Scientist: The target is ATP synthase subunit delta from Helicobacter, or possibly one domain of it.

Its sequence is: MIELVAKKYAKALQDSFEAQDLEQVVQTLEGLVAFYENAEFVEIIQSPYYPSSFKEELLTSVLAEQDSKVRNLIRLLATHKRLGLLPHIYQDLLSWIQEKKSIYRGVLYANQEVSLEQLKHLEQEVSARLEVGLSLKVFVDEEMEGIKLDIPGLGLEIAFYRDSFFAQLKHHIMEAV

The starting design, a 78-residue minibinder, is: SRIARLLRQIRRTRNILDAIRKHIPTAERRERALRGSDDPRARYVRRALRILRRAQQQFKRRLQRLIRELARELRRAA

This is the structural model for those sequences.
Amino acid sequence: MIELVAKKYAKALQDSFEAQDLEQVVQTLEGLVAFYENAEFVEIIQSPYYPSSFKEELLTSVLAEQDSKVRNLIRLLATHKRLGLLPHIYQDLLSWIQEKKSIYRGVLYANQEVSLEQLKHLEQEVSARLEVGLSLKVFVDEEMEGIKLDIPGLGLEIAFYRDSFFAQLKHHIMEAV
Amino acid sequence: SRIARLLRQIRRTRNILDAIRKHIPTAERRERALRGSDDPRARYVRRALRILRRAQQQFKRRLQRLIRELARELRRAA
């Protein structure tokens, strides 16, 4: 029920604005969706005690002047008492934008030469496993202990070397954070 | 698959953190601009900032957990 109404809002936005504009809308919404992870905020949104203008201002107070599309969306949702839809609308827009992306770029740091055939095979295996398109470039550094895969678009850095060393390093790094 | 799910969650979490990093300075500038006036919106901005800063810490912890889970799954696959 809520998901169907949110899809109608998302569809209207997709039909009204260029993809570039919607990418910026999605980026702005990502921070606002974090409010919905806060119990105090959720209590405010759900309570009839607070006026719609207060709920609207709480979300729009962090928006820059150029975020007019998001400000207008929030005002519309507040007017119709549908601010609960914002995370759902965000998810629908995010899914739509992700369908338009094709290939992530990454770097394979290796301690020895990697043939084009080996690189292509690795691309295919990792791509199938991650269920995304992947294009890798190789950087050879003979000083490295093993290999490292870095995919910035996914925020992912993976080191493959001897299991005991990797496990120990990962364990100590995670404890320090 | 489990790995695909973790990658989607990690990407979403990182994007949320990047967005929070942009919103906080904007809200801080607005709070400073309202501080010298009797505008009641100053209180709304301060509350929003408190929520954003708490969310930032919560999402940082979530990201660390998801990365550890992904590392375990990738090691099992190797």

Where does it sit?

Colleague: Its two helices lie across a mostly helical site, where the target's nonpolar Phe35, Leu58 and Val62 are bordered by glutamates. All structures and binding outcomes here come from computation, and none from measurement. Each mutant is compared with the working design, the best one so far.

Scientist: Would His23Leu, Arg41Met and Arg47Leu together be a gain or a loss for binding?

Colleague: A predicted gain, so all three enter the working design. On helix 1, Leu23 gives up histidine's hydrogen bond to the target's Thr28 backbone but still touches Gly31 and Val62. On helix 2, Met41 meets the target's Ser61, while Leu47 keeps only Leu58, losing a salt bridge to Glu40. Nonpolar side chains may suit this surface, though no single replacement can take the credit.

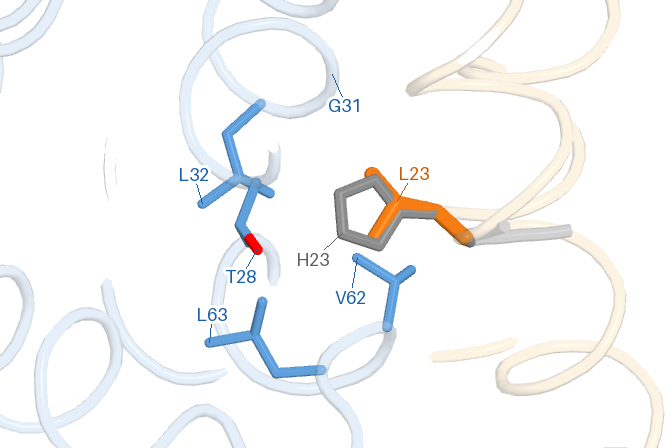
His23Leu beside the target's Thr28, Gly31 and Val62, with the old side chain gray, the new one orange and target residues blue. Each close-up shows one of several predicted models, with close polar atoms joined by dashes; some don't hold up in repeat predictions, and the text doesn't count them.

Scientist: Does Arg11Trp improve the fit at the interface?

Colleague: No, predicted binding is about unchanged, and Arg11 stays. Tryptophan loses arginine's hydrogen bond to the target's Tyr104 and its contact with Leu154, which suggests these contribute little.

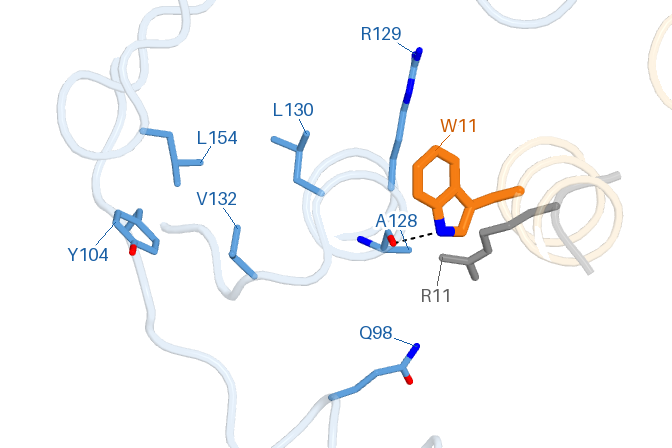
Arg11Trp with the target's Tyr104, Leu130 and Leu154.

Scientist: If the working design acquires Leu47Lys, which way does binding move?

Colleague: Downward, in the prediction, so Leu47 stays. Lysine restores the salt bridge to the target's Glu40 and touches Phe54 as well as Leu58. Placing a charge beside those nonpolar residues may cost more than the bridge returns.

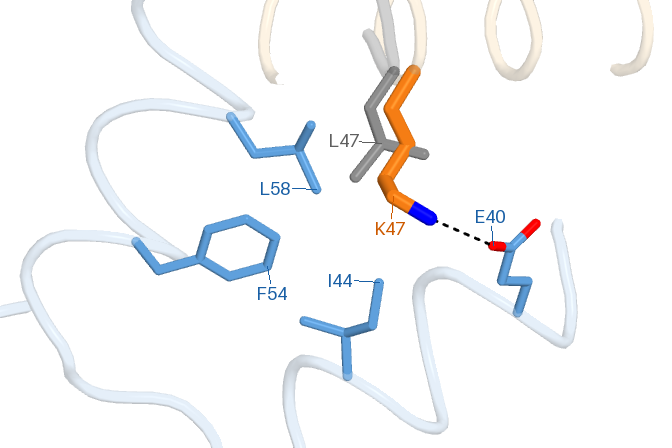
Leu47Lys with the target's Glu40, Phe54 and Leu58.

Scientist: Does the Leu52Phe mutant gain or lose affinity?

Colleague: It loses predicted affinity and is dropped. On helix 2, either side chain lies against the target's Phe35 and Val62, but with phenylalanine the binder shifts, perhaps to accommodate the larger ring.

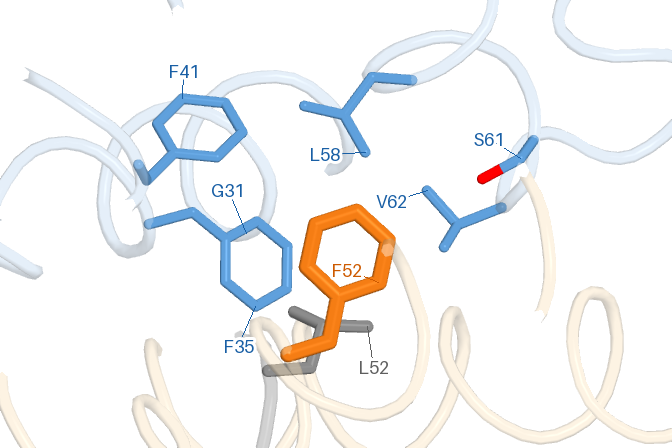
Leu52Phe with the target's Phe35, Leu58 and Val62.

Scientist: Would Leu23Thr with Met41Ser improve, impair or maintain binding?

Colleague: The pair is expected to impair it severely and is not kept. The binder no longer has a reliable placement. Shorter, polar side chains probably cover the target's Gly31, Val62 and Ser61 poorly, though either replacement could be responsible.

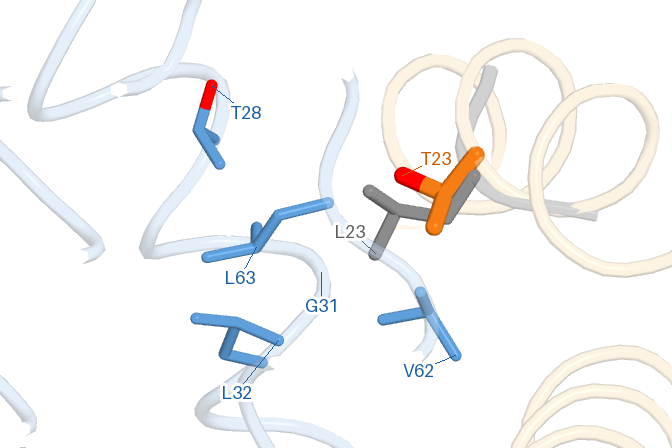
Leu23Thr laid onto the earlier pose, with the target's Gly31 and Val62.

Scientist: Does the Leu52Glu mutant bind less or more avidly?

Colleague: Far less avidly, by prediction, so Leu52 stays. No convincing arrangement emerges. A carboxylate facing the target's Phe35 and Val62 would likely shed water without finding a compensating partner.

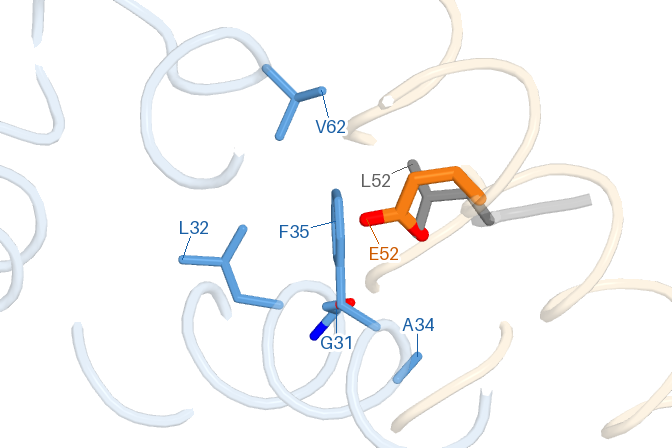
Leu52Glu with the target's Phe35 and Val62.

Scientist: Would Phe59His be a gain or a loss?

Colleague: Neither, as modelled, and Phe59 stays. Its packing from helix 2 against the target's Ala34 and Glu37 gives way to a histidine hydrogen bond with Glu37, apparently an even trade.

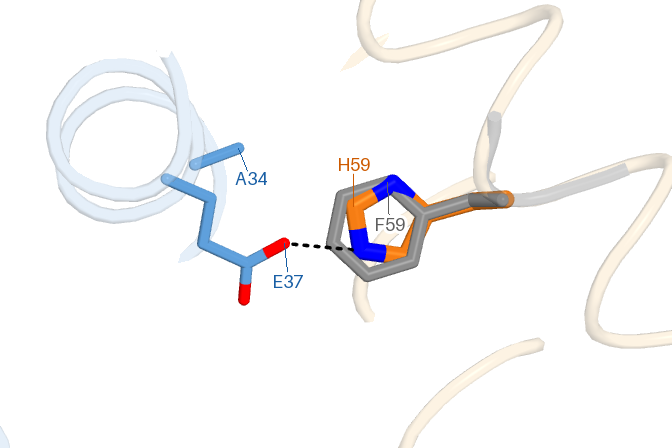
Phe59His with the target's Ala34 and Glu37, the old binder laid onto the new pose.

Scientist: Do Tyr44Lys and Ile51Leu improve complementarity?

Colleague: Yes, predicted binding improves, and both are carried forward. Lys44 keeps tyrosine's contact with the target's Phe54 and adds a salt bridge to Glu57. Leu51 retains the target's Phe35, Asn38 and Phe41, reaches Glu40 and makes a backbone hydrogen bond to Asn38. Charge pairing, a better-fitting shape or both could explain the gain.

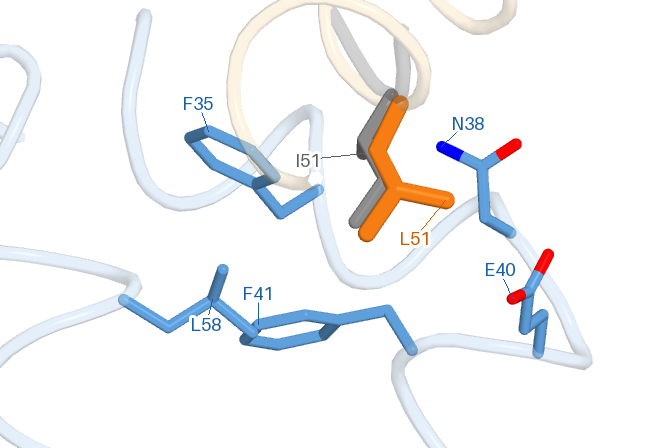
Ile51Leu with the target's Phe35, Asn38, Glu40 and Phe41.

Scientist: Suppose the working design takes on Ala55Gln. Where does binding go?

Colleague: Upward, in the prediction, and Gln55 is kept. Alanine only touches the target's Ala34. Glutamine reaches from helix 2 to hydrogen-bond with that residue's backbone and with Asn38, which seems to outweigh the binder's Leu51 and Arg54 losing their hold on Asn38.

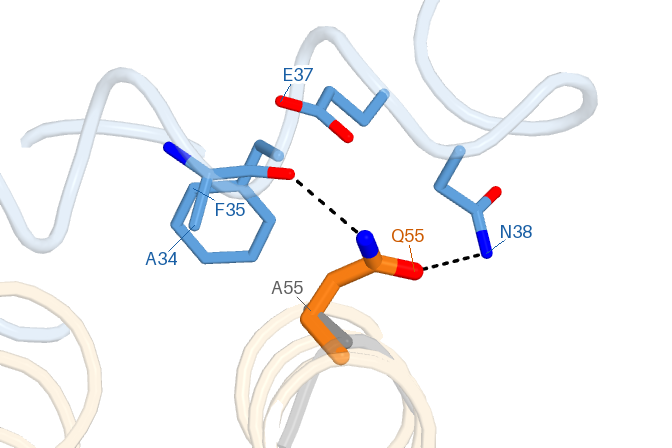
Ala55Gln with the target's Ala34 and Asn38.

Scientist: Does the Arg30Glu mutant gain or lose affinity?

Colleague: It loses a great deal of predicted affinity and is discarded. Arg30, on helix 1, hydrogen-bonds to the target's backbone at Thr60, Ser61 and Leu63. Glutamate cannot donate such bonds, which may be why the binder's position becomes uncertain.

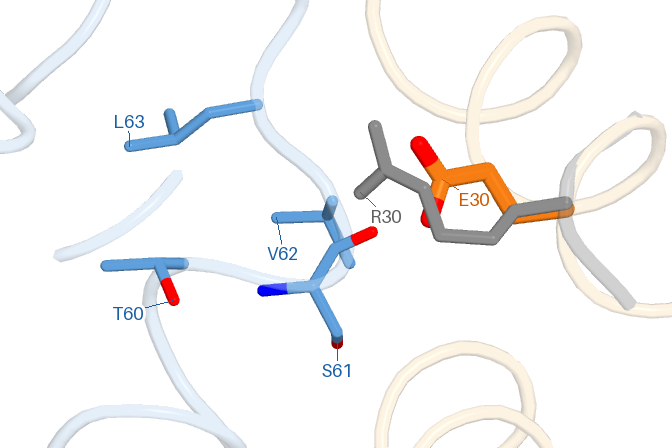
Arg30Glu laid onto the earlier pose, with the target's Thr60, Ser61 and Leu63.

Scientist: What is your estimate for Asn15Tyr, Ile20Thr and Val45Met together?

Colleague: They are predicted to impair binding greatly, so none is kept. Tyr15 gains contact with the target's Glu30 and Gly153, and Met45 still meets Ser61. But Thr20 loses isoleucine's packing against the target's Ala34, and the binder's Gln55 loses its hydrogen bonds. Those losses may dominate, though the replacements cannot be judged separately.

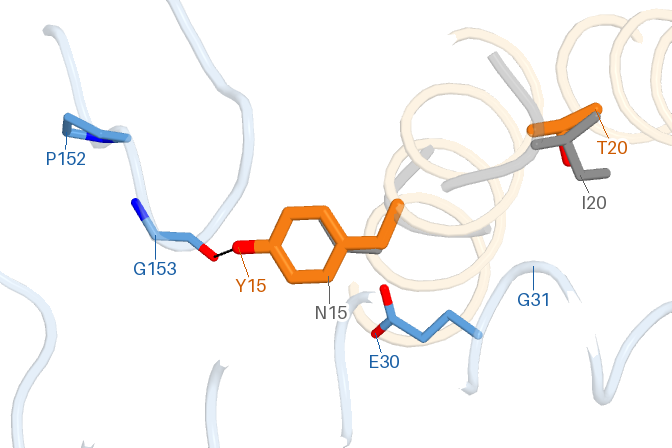
Asn15Tyr and Ile20Thr with the target's Glu30, Gly31 and Gly153, the old binder laid onto the new pose.

Scientist: Would the Leu52Lys mutant bind less or more avidly?

Colleague: Far less avidly, as computed, so leucine remains. Like glutamate, lysine leaves no dependable pose, suggesting that the target's Phe35 and Val62 tolerate neither charge.

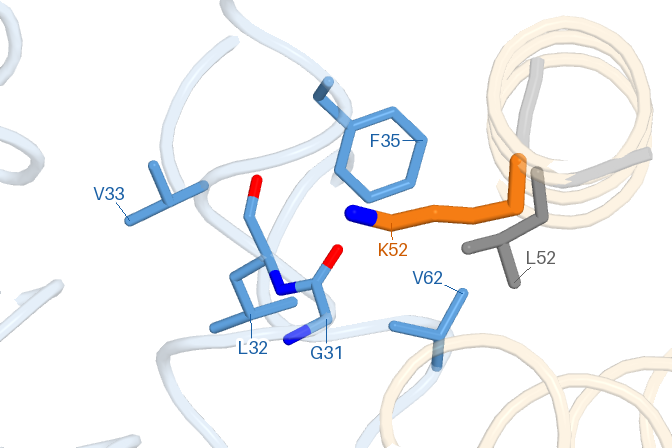
Leu52Lys laid onto the earlier pose, with the target's Phe35 and Val62.

Scientist: Is Ala19Val a gain or a loss?

Colleague: A large predicted loss, and Ala19 stays. Alanine rests against the target's Glu30, whereas valine meets Gln27, Thr28 and Gly31. The binder shifts, and its Ile20 and Val45 lose their contacts. There seems to be little room here for a branched side chain.

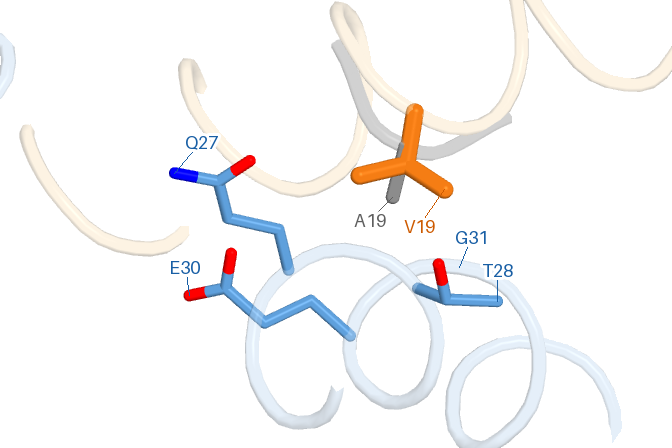
Ala19Val with the target's Gln27, Thr28, Glu30 and Gly31, the old binder laid onto the new pose.

Scientist: Do Arg12Gln and Arg30Ala improve the fit?

Colleague: No, predicted binding worsens sharply, and both are dropped. The complex cannot be modelled with confidence. Arg12 only grazes the target's Tyr90 and Leu94, so losing Arg30's hydrogen bonds is the likelier cause, in line with Arg30Glu.

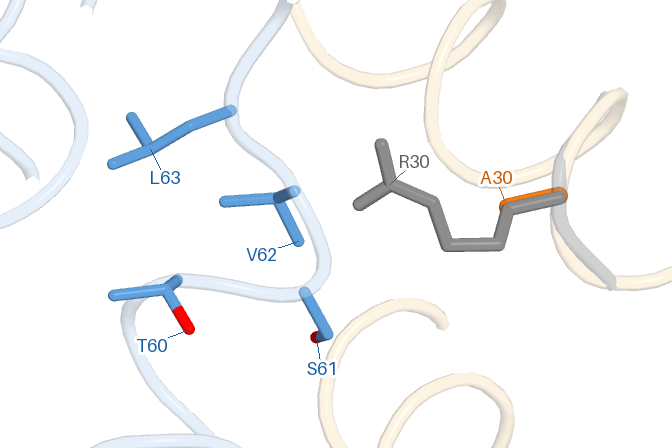
Arg30Ala laid onto the earlier pose, with the target's Thr60, Ser61 and Leu63.

Scientist: Which direction would binding take with Leu52Asn?

Colleague: Downward, by prediction, so the working design is unchanged. Asparagine still touches the target's Phe35 but loses Val62. Even a neutral polar group seems a poor substitute for leucine here.

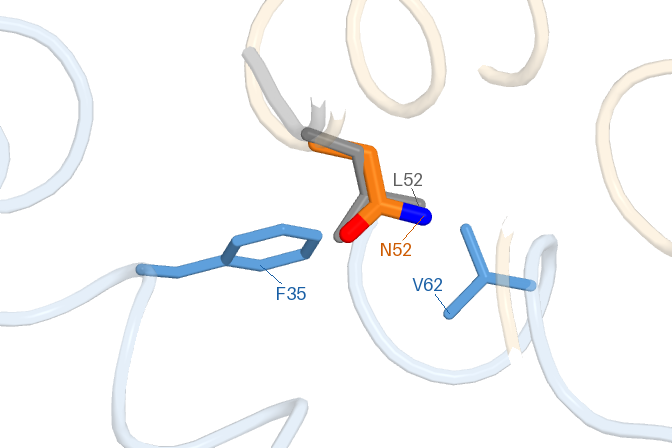
Leu52Asn with the target's Phe35 and Val62, the old binder laid onto the new pose.

Scientist: Does the mutant with Lys22Arg and Leu74Arg gain or lose affinity?

Colleague: It gains predicted affinity, and both are kept. Arg22 only brushes the target's Gln27, as lysine does, and binder position 74 has no stable contact before or after. The contacts do not explain this gain.

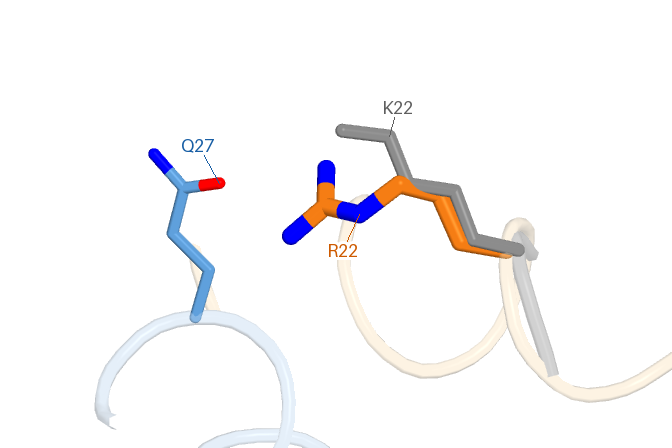
Lys22Arg with the target's Gln27.

Scientist: Would Gln55Met improve, impair or maintain binding?

Colleague: It is expected to impair binding greatly, so Gln55 stays. Methionine lies against the target's Ala34, Phe35 and Asn38 but lacks the amide's hydrogen bonds, and the binder's Ile20 and Thr26 lose contacts too. Filling the space is apparently not enough.

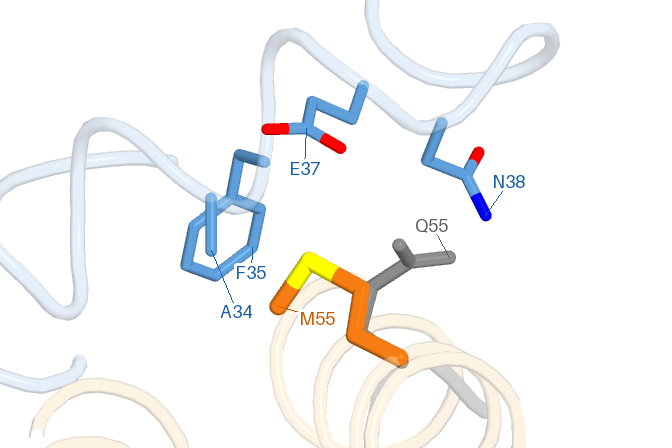
Gln55Met with the target's Ala34, Phe35 and Asn38.

Scientist: Which design is best overall?

Colleague: The one carrying Lys22Arg, His23Leu, Arg41Met, Tyr44Lys, Arg47Leu, Ile51Leu, Ala55Gln and Leu74Arg. It is predicted to bind far better than the start, with a confidently modelled interface.

Its sequence is: SRIARLLRQIRRTRNILDAIRRLIPTAERRERALRGSDDPMARKVRLALRLLRRQQQQFKRRLQRLIRELARERRRAA

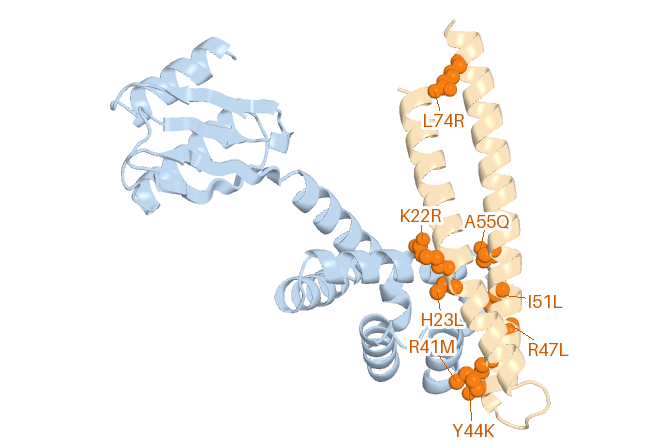
The whole final complex, with the target pale blue, the binder pale orange and side chains that differ from the start as orange spheres.

Scientist: So what does this target want from a binder?

Colleague: The predictions favor an aliphatic core, with binder leucines at 23, 47, 51 and 52 covering the target's Gly31, Phe35, Phe41, Leu58 and Val62, and a small alanine at binder position 19. Around it they favor hydrogen bonds from Arg30 to the target's backbone near Ser61, and from Gln55 to the target's Ala34 and Asn38. The binder's Lys44, Arg50 and Arg62 pair with the bordering glutamates, though none is tested alone, while positions 11 and 59 tolerate the replacements tried.

They disfavor charge, polarity or an aromatic ring at 52, lysine at 47, extra bulk at 19, small polar residues at 23 and 41 together, and giving up the hydrogen bonds at 30 or 55.